# Side-chain replacements in a minibinder against a UPF0102 protein

The most distinctive residue of this site is the tryptophan that ends the target chain, offering a broad aromatic face to a binder. The target is UPF0102 protein SAMN02745775_1094 from Acetobacteraceae (the sequence may be one domain of it), and the starting design was a helical minibinder of 77 residues.

Target sequence: MRDPVMRRASEGRGRHAESQASAALAAEGFCEVARRVRTGVGEIDLVVERDGLLVFVEVKARATLGEAAVALGPRQQARLLAAGEAWMAANPGHGAQGVRFDLLLVDQAGRVRRIADVIRAW

Starting design: DKKKKEILKELRKIAKILPMKIARKILENISDNVSIRRIEFMIYLQYRKVEERLKKGPSKEDEKALKELEKLREELR

Modelled complex:
Amino acid sequence: MRDPVMRRASEGRGRHAESQASAALAAEGFCEVARRVRTGVGEIDLVVERDGLLVFVEVKARATLGEAAVALGPRQQARLLAAGEAWMAANPGHGAQGVRFDLLLVDQAGRVRRIADVIRAW
Amino acid sequence: DKKKKEILKELRKIAKILPMKIARKILENISDNVSIRRIEFMIYLQYRKVEERLKKGPSKEDEKALKELEKLREELR
């Protein structure tokens, strides 16, 4: 069992990574629509949109960006897809130009690596 | 544009016949002005749901829906 100080530090790093990922996406023209969304079927770290392209984002804080070879596993993909679907049902009016799922890796220096479209339709 | 409307109509029908409550809600609120990419994503979502249902057991309705979804995808191309 983690002590409370270690747990708060871990949560702080996760929220910091999400803010760094959102800032990196904003530099690319995406607007943040929501963060840390809880659905009945899973969580979504970030929801962003640019020109009608709705993107559901998984953020992973890493010591280094060399871990990019780790793709989302089938269970993680299924949960993120289901959560995205639930969010779209509750939040109509988004994604008129498409829906995409991205993985963003954030290191301790705040560098961000984006792996776009990690749940490919056909 | 007429093709997109027809495909959306068929997707709504499938979501109604195969009690897909969440997909139905999304499809009821989707504008007819959405892109081909958005419609393709909706076909993909329904296709995955039908595939998951078929893993739990055979169903003539699910098999028919899967074939219809494949046809709708080809119509978008």

Binder helix 3 ran across the target's L81, M88, V99 and F101 and reached that tryptophan, W122. Helix 2 lay against the target helix carrying E85 and A89, and the loop between the two binder helices met target A96 and Q97.

All structures and effects here were computed, and none was measured by experiment. Each variant carried one replacement and was compared with the working design, meaning the best one up to that point.

## F41->Y

With F41->Y applied, predicted binding weakened sharply. In helix 3, the original phenylalanine nestled among target L81, M88, V99 and F101, whereas the variant could not be placed reliably. Tyrosine adds a hydroxyl, which this greasy patch probably had neither the room nor a hydrogen-bond partner to accommodate.

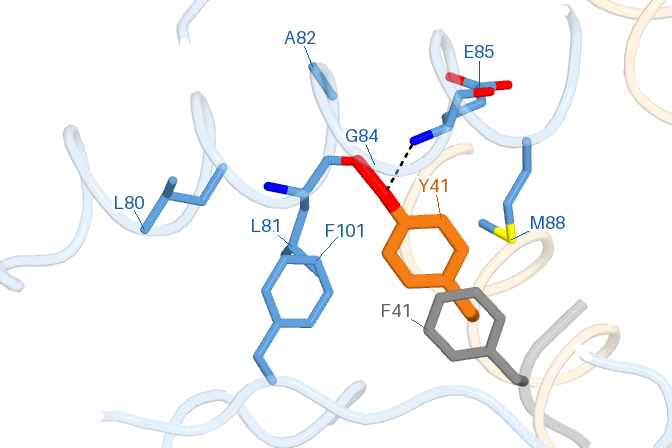
F41->Y near target L81, M88 and F101, with the old side chain gray, the new one orange and target residues blue. These views use one predicted model apiece and draw its polar contacts as dashes; some don't hold up in repeat predictions, and the text doesn't count them.

## R38->M

In the R38->M variant, modelled binding was about as strong as in the working design, which kept arginine. This helix 3 residue had hydrogen-bonded to the backbone of target H94 and G95 and leaned on G95 and V99. Methionine gave up those bonds and lay against M88 and V99, while binder S35 gained a hydrogen bond to the A96 backbone. The gains plausibly offset the losses.

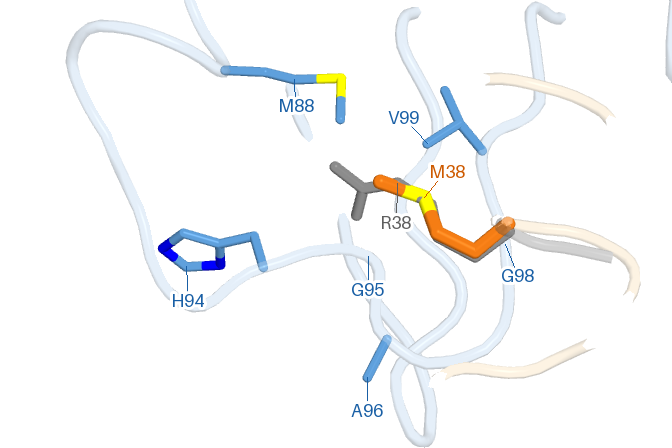
R38->M beside target M88, H94, G95 and V99.

## V34->W

The V34->W variant was predicted to bind worse. Both side chains touched target A96 from the binder loop. Binder R38 picked up contacts with A96 and G98, but helix 2 lost those of I22 with target E85, K25 with A89 and I26 with M88. The bulky ring may have shifted how the binder sat.

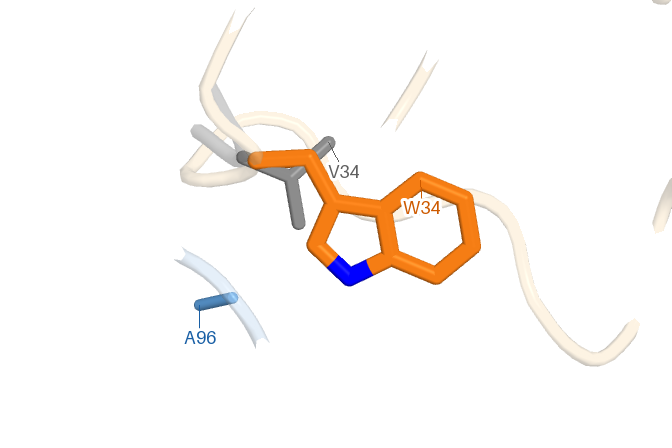
V34->W next to target A96.

## I43->F

Applying I43->F weakened the computed interaction greatly. Isoleucine in helix 3 had rested against target W122, and the variant yielded no trustworthy arrangement. Aromatic stacking is tempting beside a tryptophan, but a rigid ring may not have fitted the space isoleucine occupied.

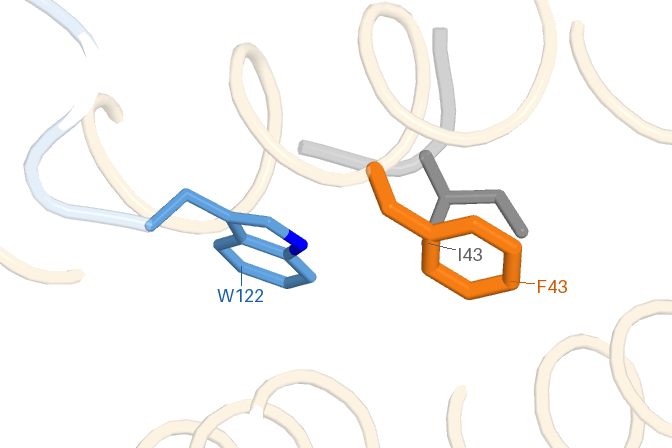
I43->F beside target W122.

## F41->V

With F41->V, modelled binding was far weaker than in the working design, and the binder's position became uncertain. Valine remains hydrophobic, but it was probably too short to span the patch from target L81 and M88 to V99 and F101 as the ring had.

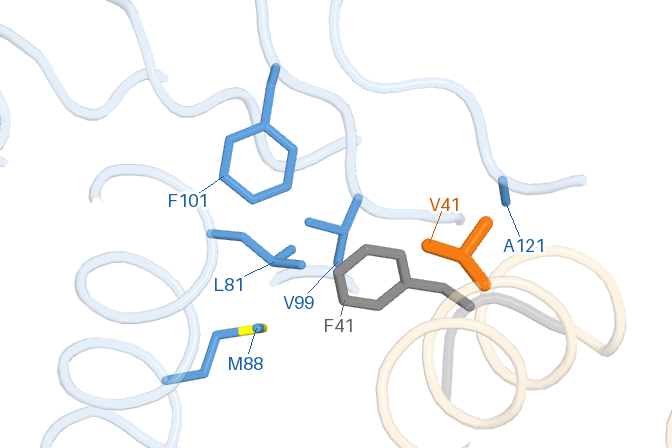
F41->V laid onto the earlier design's pose, among target L81, M88, V99 and F101.

## E40->F

The E40->F variant was judged far worse in predicted binding. This helix 3 glutamate had no consistent contact with the target, yet replacing it left no dependable model of the complex. Lost contacts cannot explain that, although a large nonpolar ring might have crowded its neighbours.

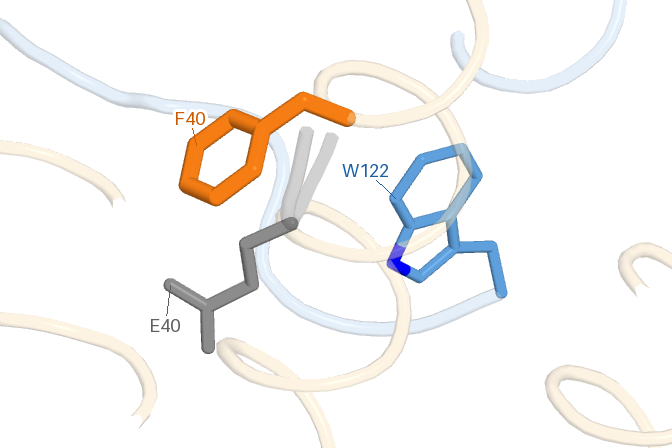
E40->F near target W122.

## S35->F

When S35->F was applied, predicted binding fell steeply, with no convincing placement of the binder. In the loop, serine had formed a backbone-to-backbone hydrogen bond with target A96, touched Q97 and hydrogen-bonded to its backbone. Such a close approach likely left little room for a larger side chain.

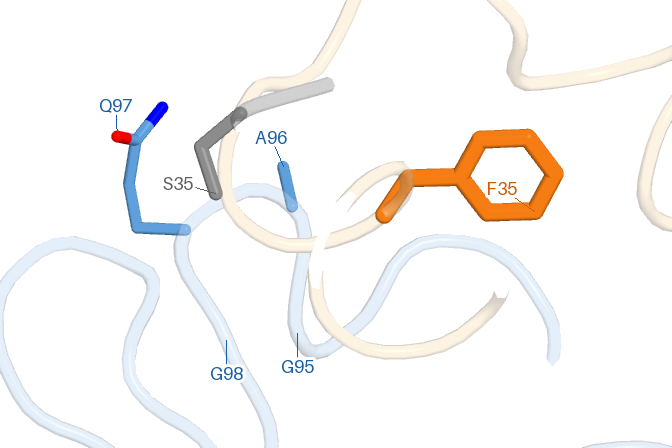
S35->F laid onto the earlier design's pose, beside target A96, Q97 and G98.

## R73->Q

In the R73->Q variant, computed binding was much weaker than in the working design. Glutamine still reached target W122 from helix 4, but binder Y47 lost its own contact with that tryptophan. Arginine can lay its positive charge against an aromatic face, and here it may also have helped position Y47.

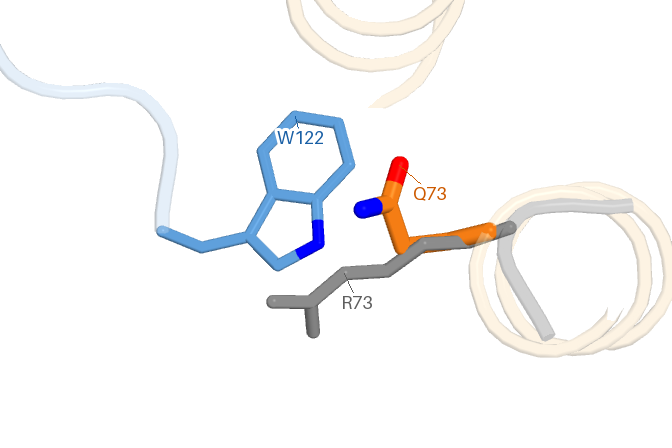
R73->Q beside target W122.

## S35->T

The S35->T variant was predicted to bind far worse, and its docking was unreliable. Threonine keeps the hydroxyl and adds only a methyl group. Together with the phenylalanine result, this suggested that the loop's fit against target A96 and Q97 depended on a small, unbranched residue.

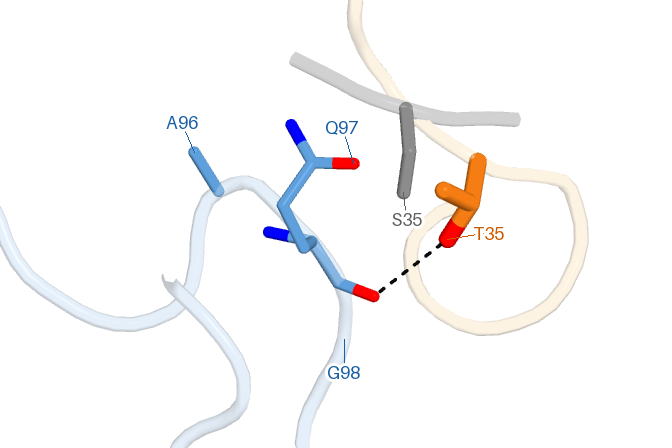
S35->T near target A96, Q97 and G98.

## K49->Y

With K49->Y applied, the modelled interaction weakened. Lysine in helix 3 had lain against target E85 and formed a salt bridge with it, while tyrosine made no lasting target contact. Losing that charge pair was the likeliest cause.

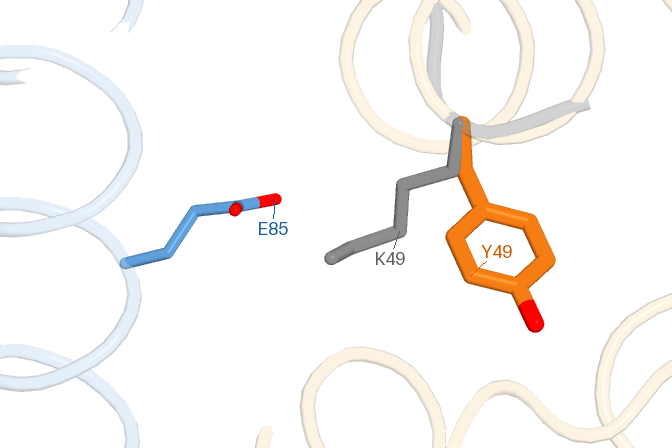
K49->Y near target E85.

## K25->W

For K25->W, predicted binding was far weaker than in the working design. Lysine in helix 2 had touched target A89, and the variant had no well-defined bound position. A flexible chain can adapt to a helix surface where a rigid double ring may not, though the lost charge could also have mattered.

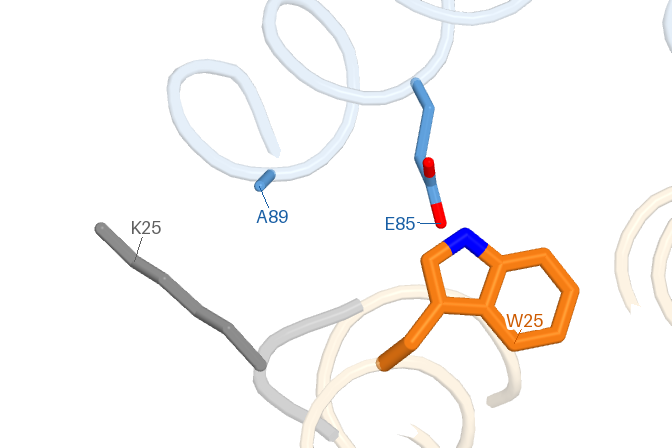
K25->W laid onto the earlier design's pose, near target E85 and A89.

## I43->Y

The I43->Y variant was judged much worse in computed binding. Tyrosine did not hold isoleucine's contact with target W122, and farther away binder N29 came off target P92. Both aromatics tried here had now fared badly, pointing to a problem with ring shape more than with the hydroxyl.

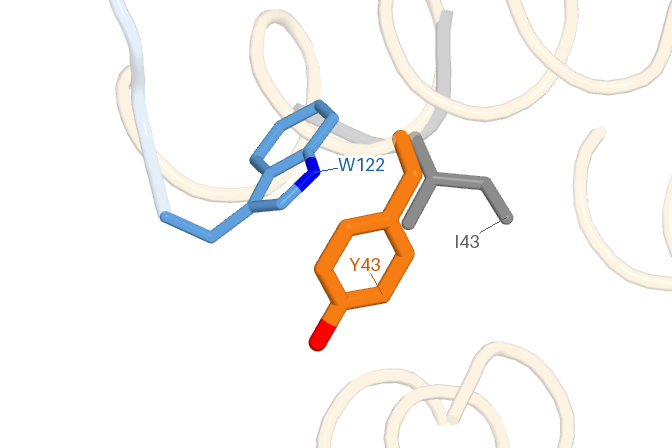
I43->Y near target W122.

## I22->T

Applying I22->T strengthened predicted binding, and this variant became the working design. Both residues touched target E85 from helix 2, so the contacts alone did not explain the gain. Threonine keeps the branched shape but is smaller and polar, which may have suited a neighbouring carboxylate better.

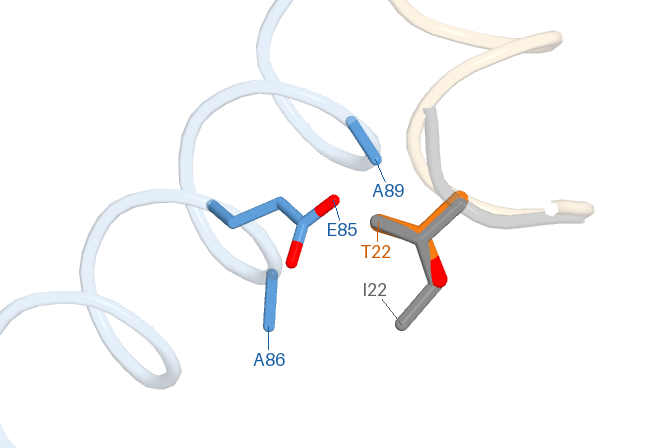
I22->T beside target E85, A86 and A89.

## F41->I

In the F41->I variant, modelled binding was far weaker than in the working design, now carrying T22. As with tyrosine and valine, no credible complex emerged. Hydrophobicity alone was apparently not enough, and the patch around target M88 and F101 seemed to need a flat, wholly nonpolar ring.

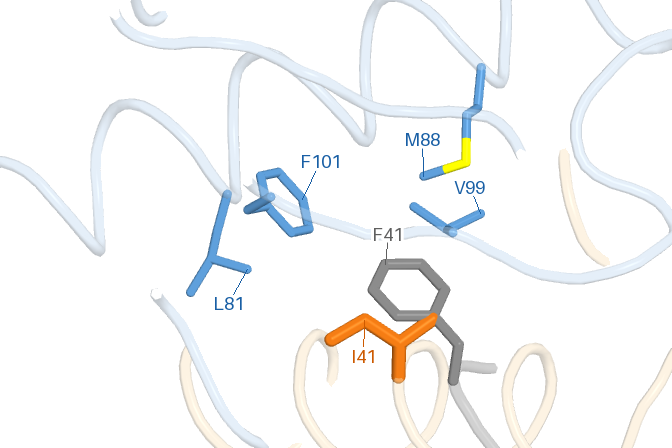
F41->I among target L81, M88, V99 and F101.

## N29->R

The N29->R variant was predicted to bind worse. Arginine kept this helix 2 position's contact with target P92 and added a hydrogen bond to the A89 backbone, so the contacts did not account for the decline. Ordering and desolvating a long charged side chain may have cost more than the bond returned.

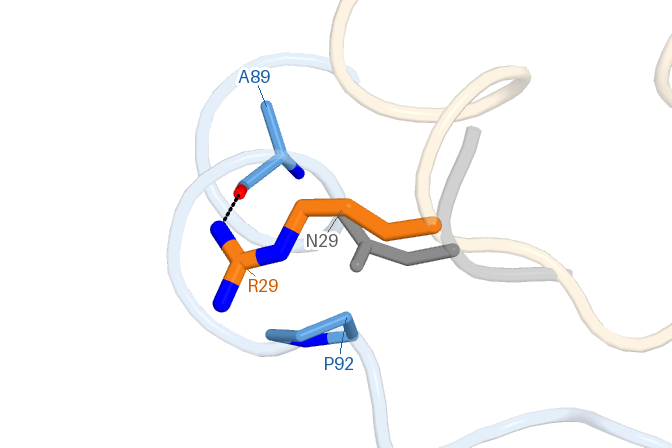
N29->R beside target A89 and P92.

## Y44->F

When Y44->F was applied, the computed interaction strengthened, and the replacement joined T22 in the working design. In the preceding model, this helix 3 tyrosine touched target L81, I119, A121 and W122. Phenylalanine kept them all and also reached R120, while binder S35 gained a hydrogen bond to the A96 backbone. Removing the hydroxyl probably let the ring settle more snugly into mostly nonpolar surroundings.

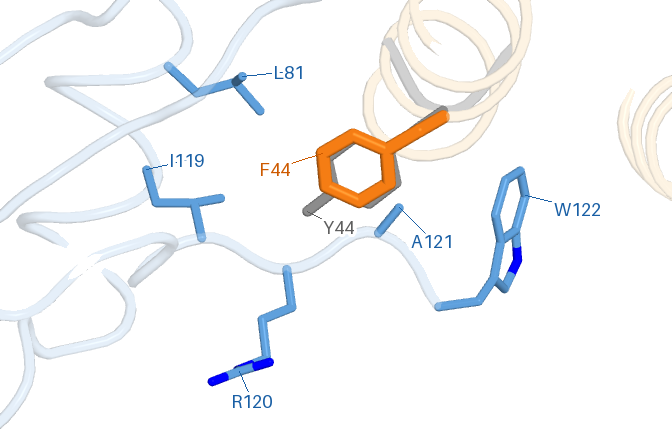
Y44->F among target L81, I119, R120, A121 and W122.

## E61->S

With E61->S, predicted binding was about level with the working design, so glutamate stayed. Neither side chain engaged the target from this spot in helix 4, which was consistent with so little change.

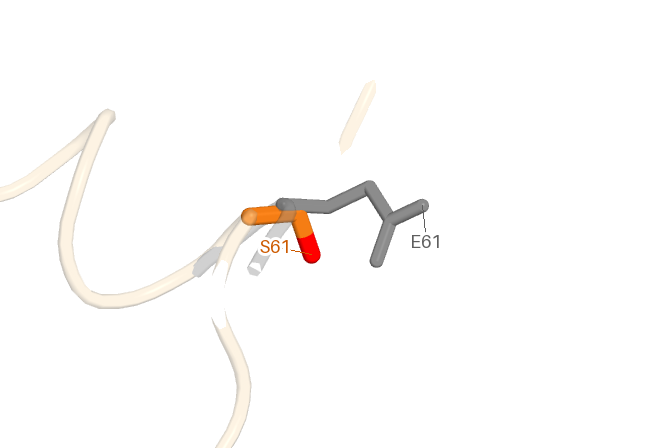
E61->S, with no target residue close enough to be drawn.

## E40->D

The E40->D variant was judged roughly equivalent in modelled binding and was not carried forward. In the working design, glutamate only grazed target W122, and aspartate brushed A121 and W122. Set against the earlier phenylalanine, this suggested that the position tolerated a shorter acid much more readily than a bulky ring.

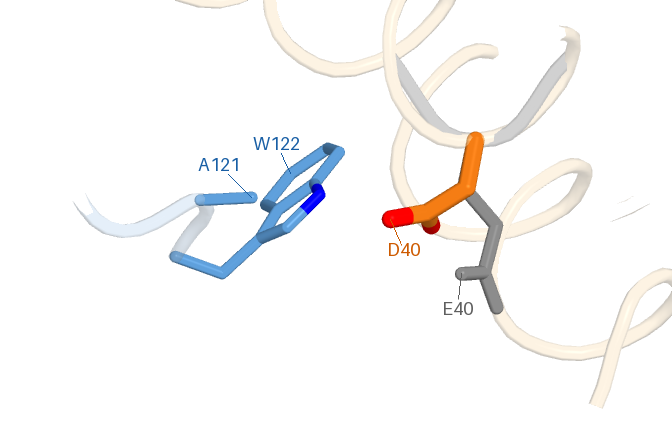
E40->D near target A121 and W122.

## V34->A

With V34->A applied, predicted binding stayed about the same, and valine was retained. Alanine only skimmed target A96, where valine had made firmer contact. That contact evidently contributed little, and shrinking this loop residue was tolerated better than enlarging it to tryptophan.

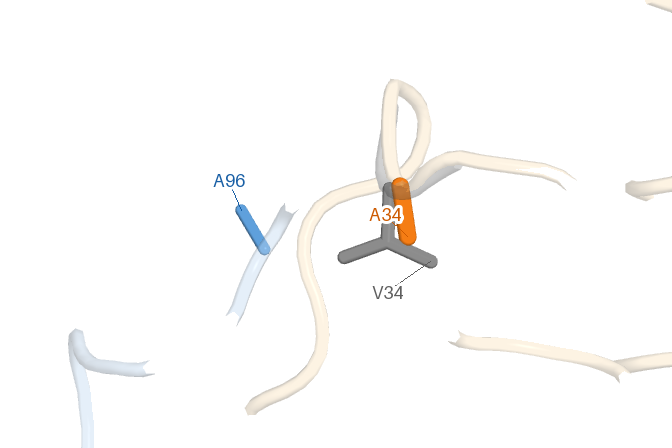
V34->A next to target A96.

## The resulting design and what the target wants

The best design overall carried I22->T and Y44->F. It was predicted to bind better than the starting design, and its interface was modelled with confidence.

Final design: DKKKKEILKELRKIAKILPMKTARKILENISDNVSIRRIEFMIFLQYRKVEERLKKGPSKEDEKALKELEKLREELR

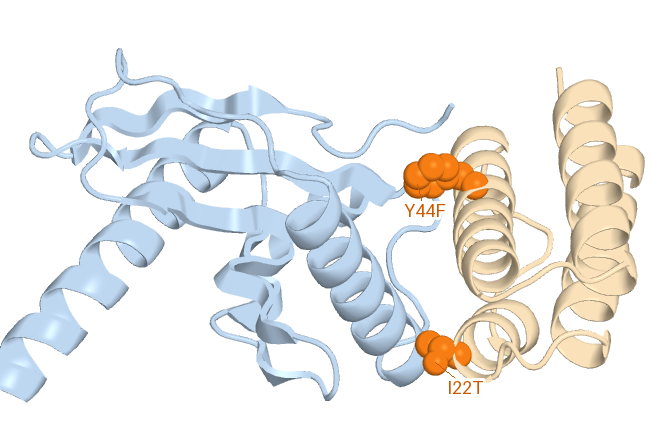
The whole final complex, with the target pale blue, the binder pale orange and the side chains that differ from the start as orange spheres.

The predictions favored a hydrophobic centre built on helix 3. Binder position 41 needed phenylalanine against target L81, M88, V99 and F101, with tyrosine, valine and isoleucine all faring far worse. Position 44 also preferred phenylalanine to tyrosine, lying between target L81 and the chain's end. Around target W122, the models favored isoleucine at binder position 43 and arginine at 73, alongside Y47, which was never varied.

At the edges, they favored polar partners for target E85: lysine at binder position 49 for the salt bridge and threonine at 22, whose neighbour A23 also hydrogen-bonded to E85 through its backbone in the final model. Serine at 35 suited the close approach to target A96 and Q97. There was some freedom elsewhere, since methionine at 38, alanine at 34, aspartate at 40 and serine at 61 each changed little.

The main thing to avoid, by these predictions, was added bulk around the rim. New aromatics at binder positions 25, 34, 35, 40, 43 and 49 all lowered computed binding, as did arginine at 29 despite its extra hydrogen bond.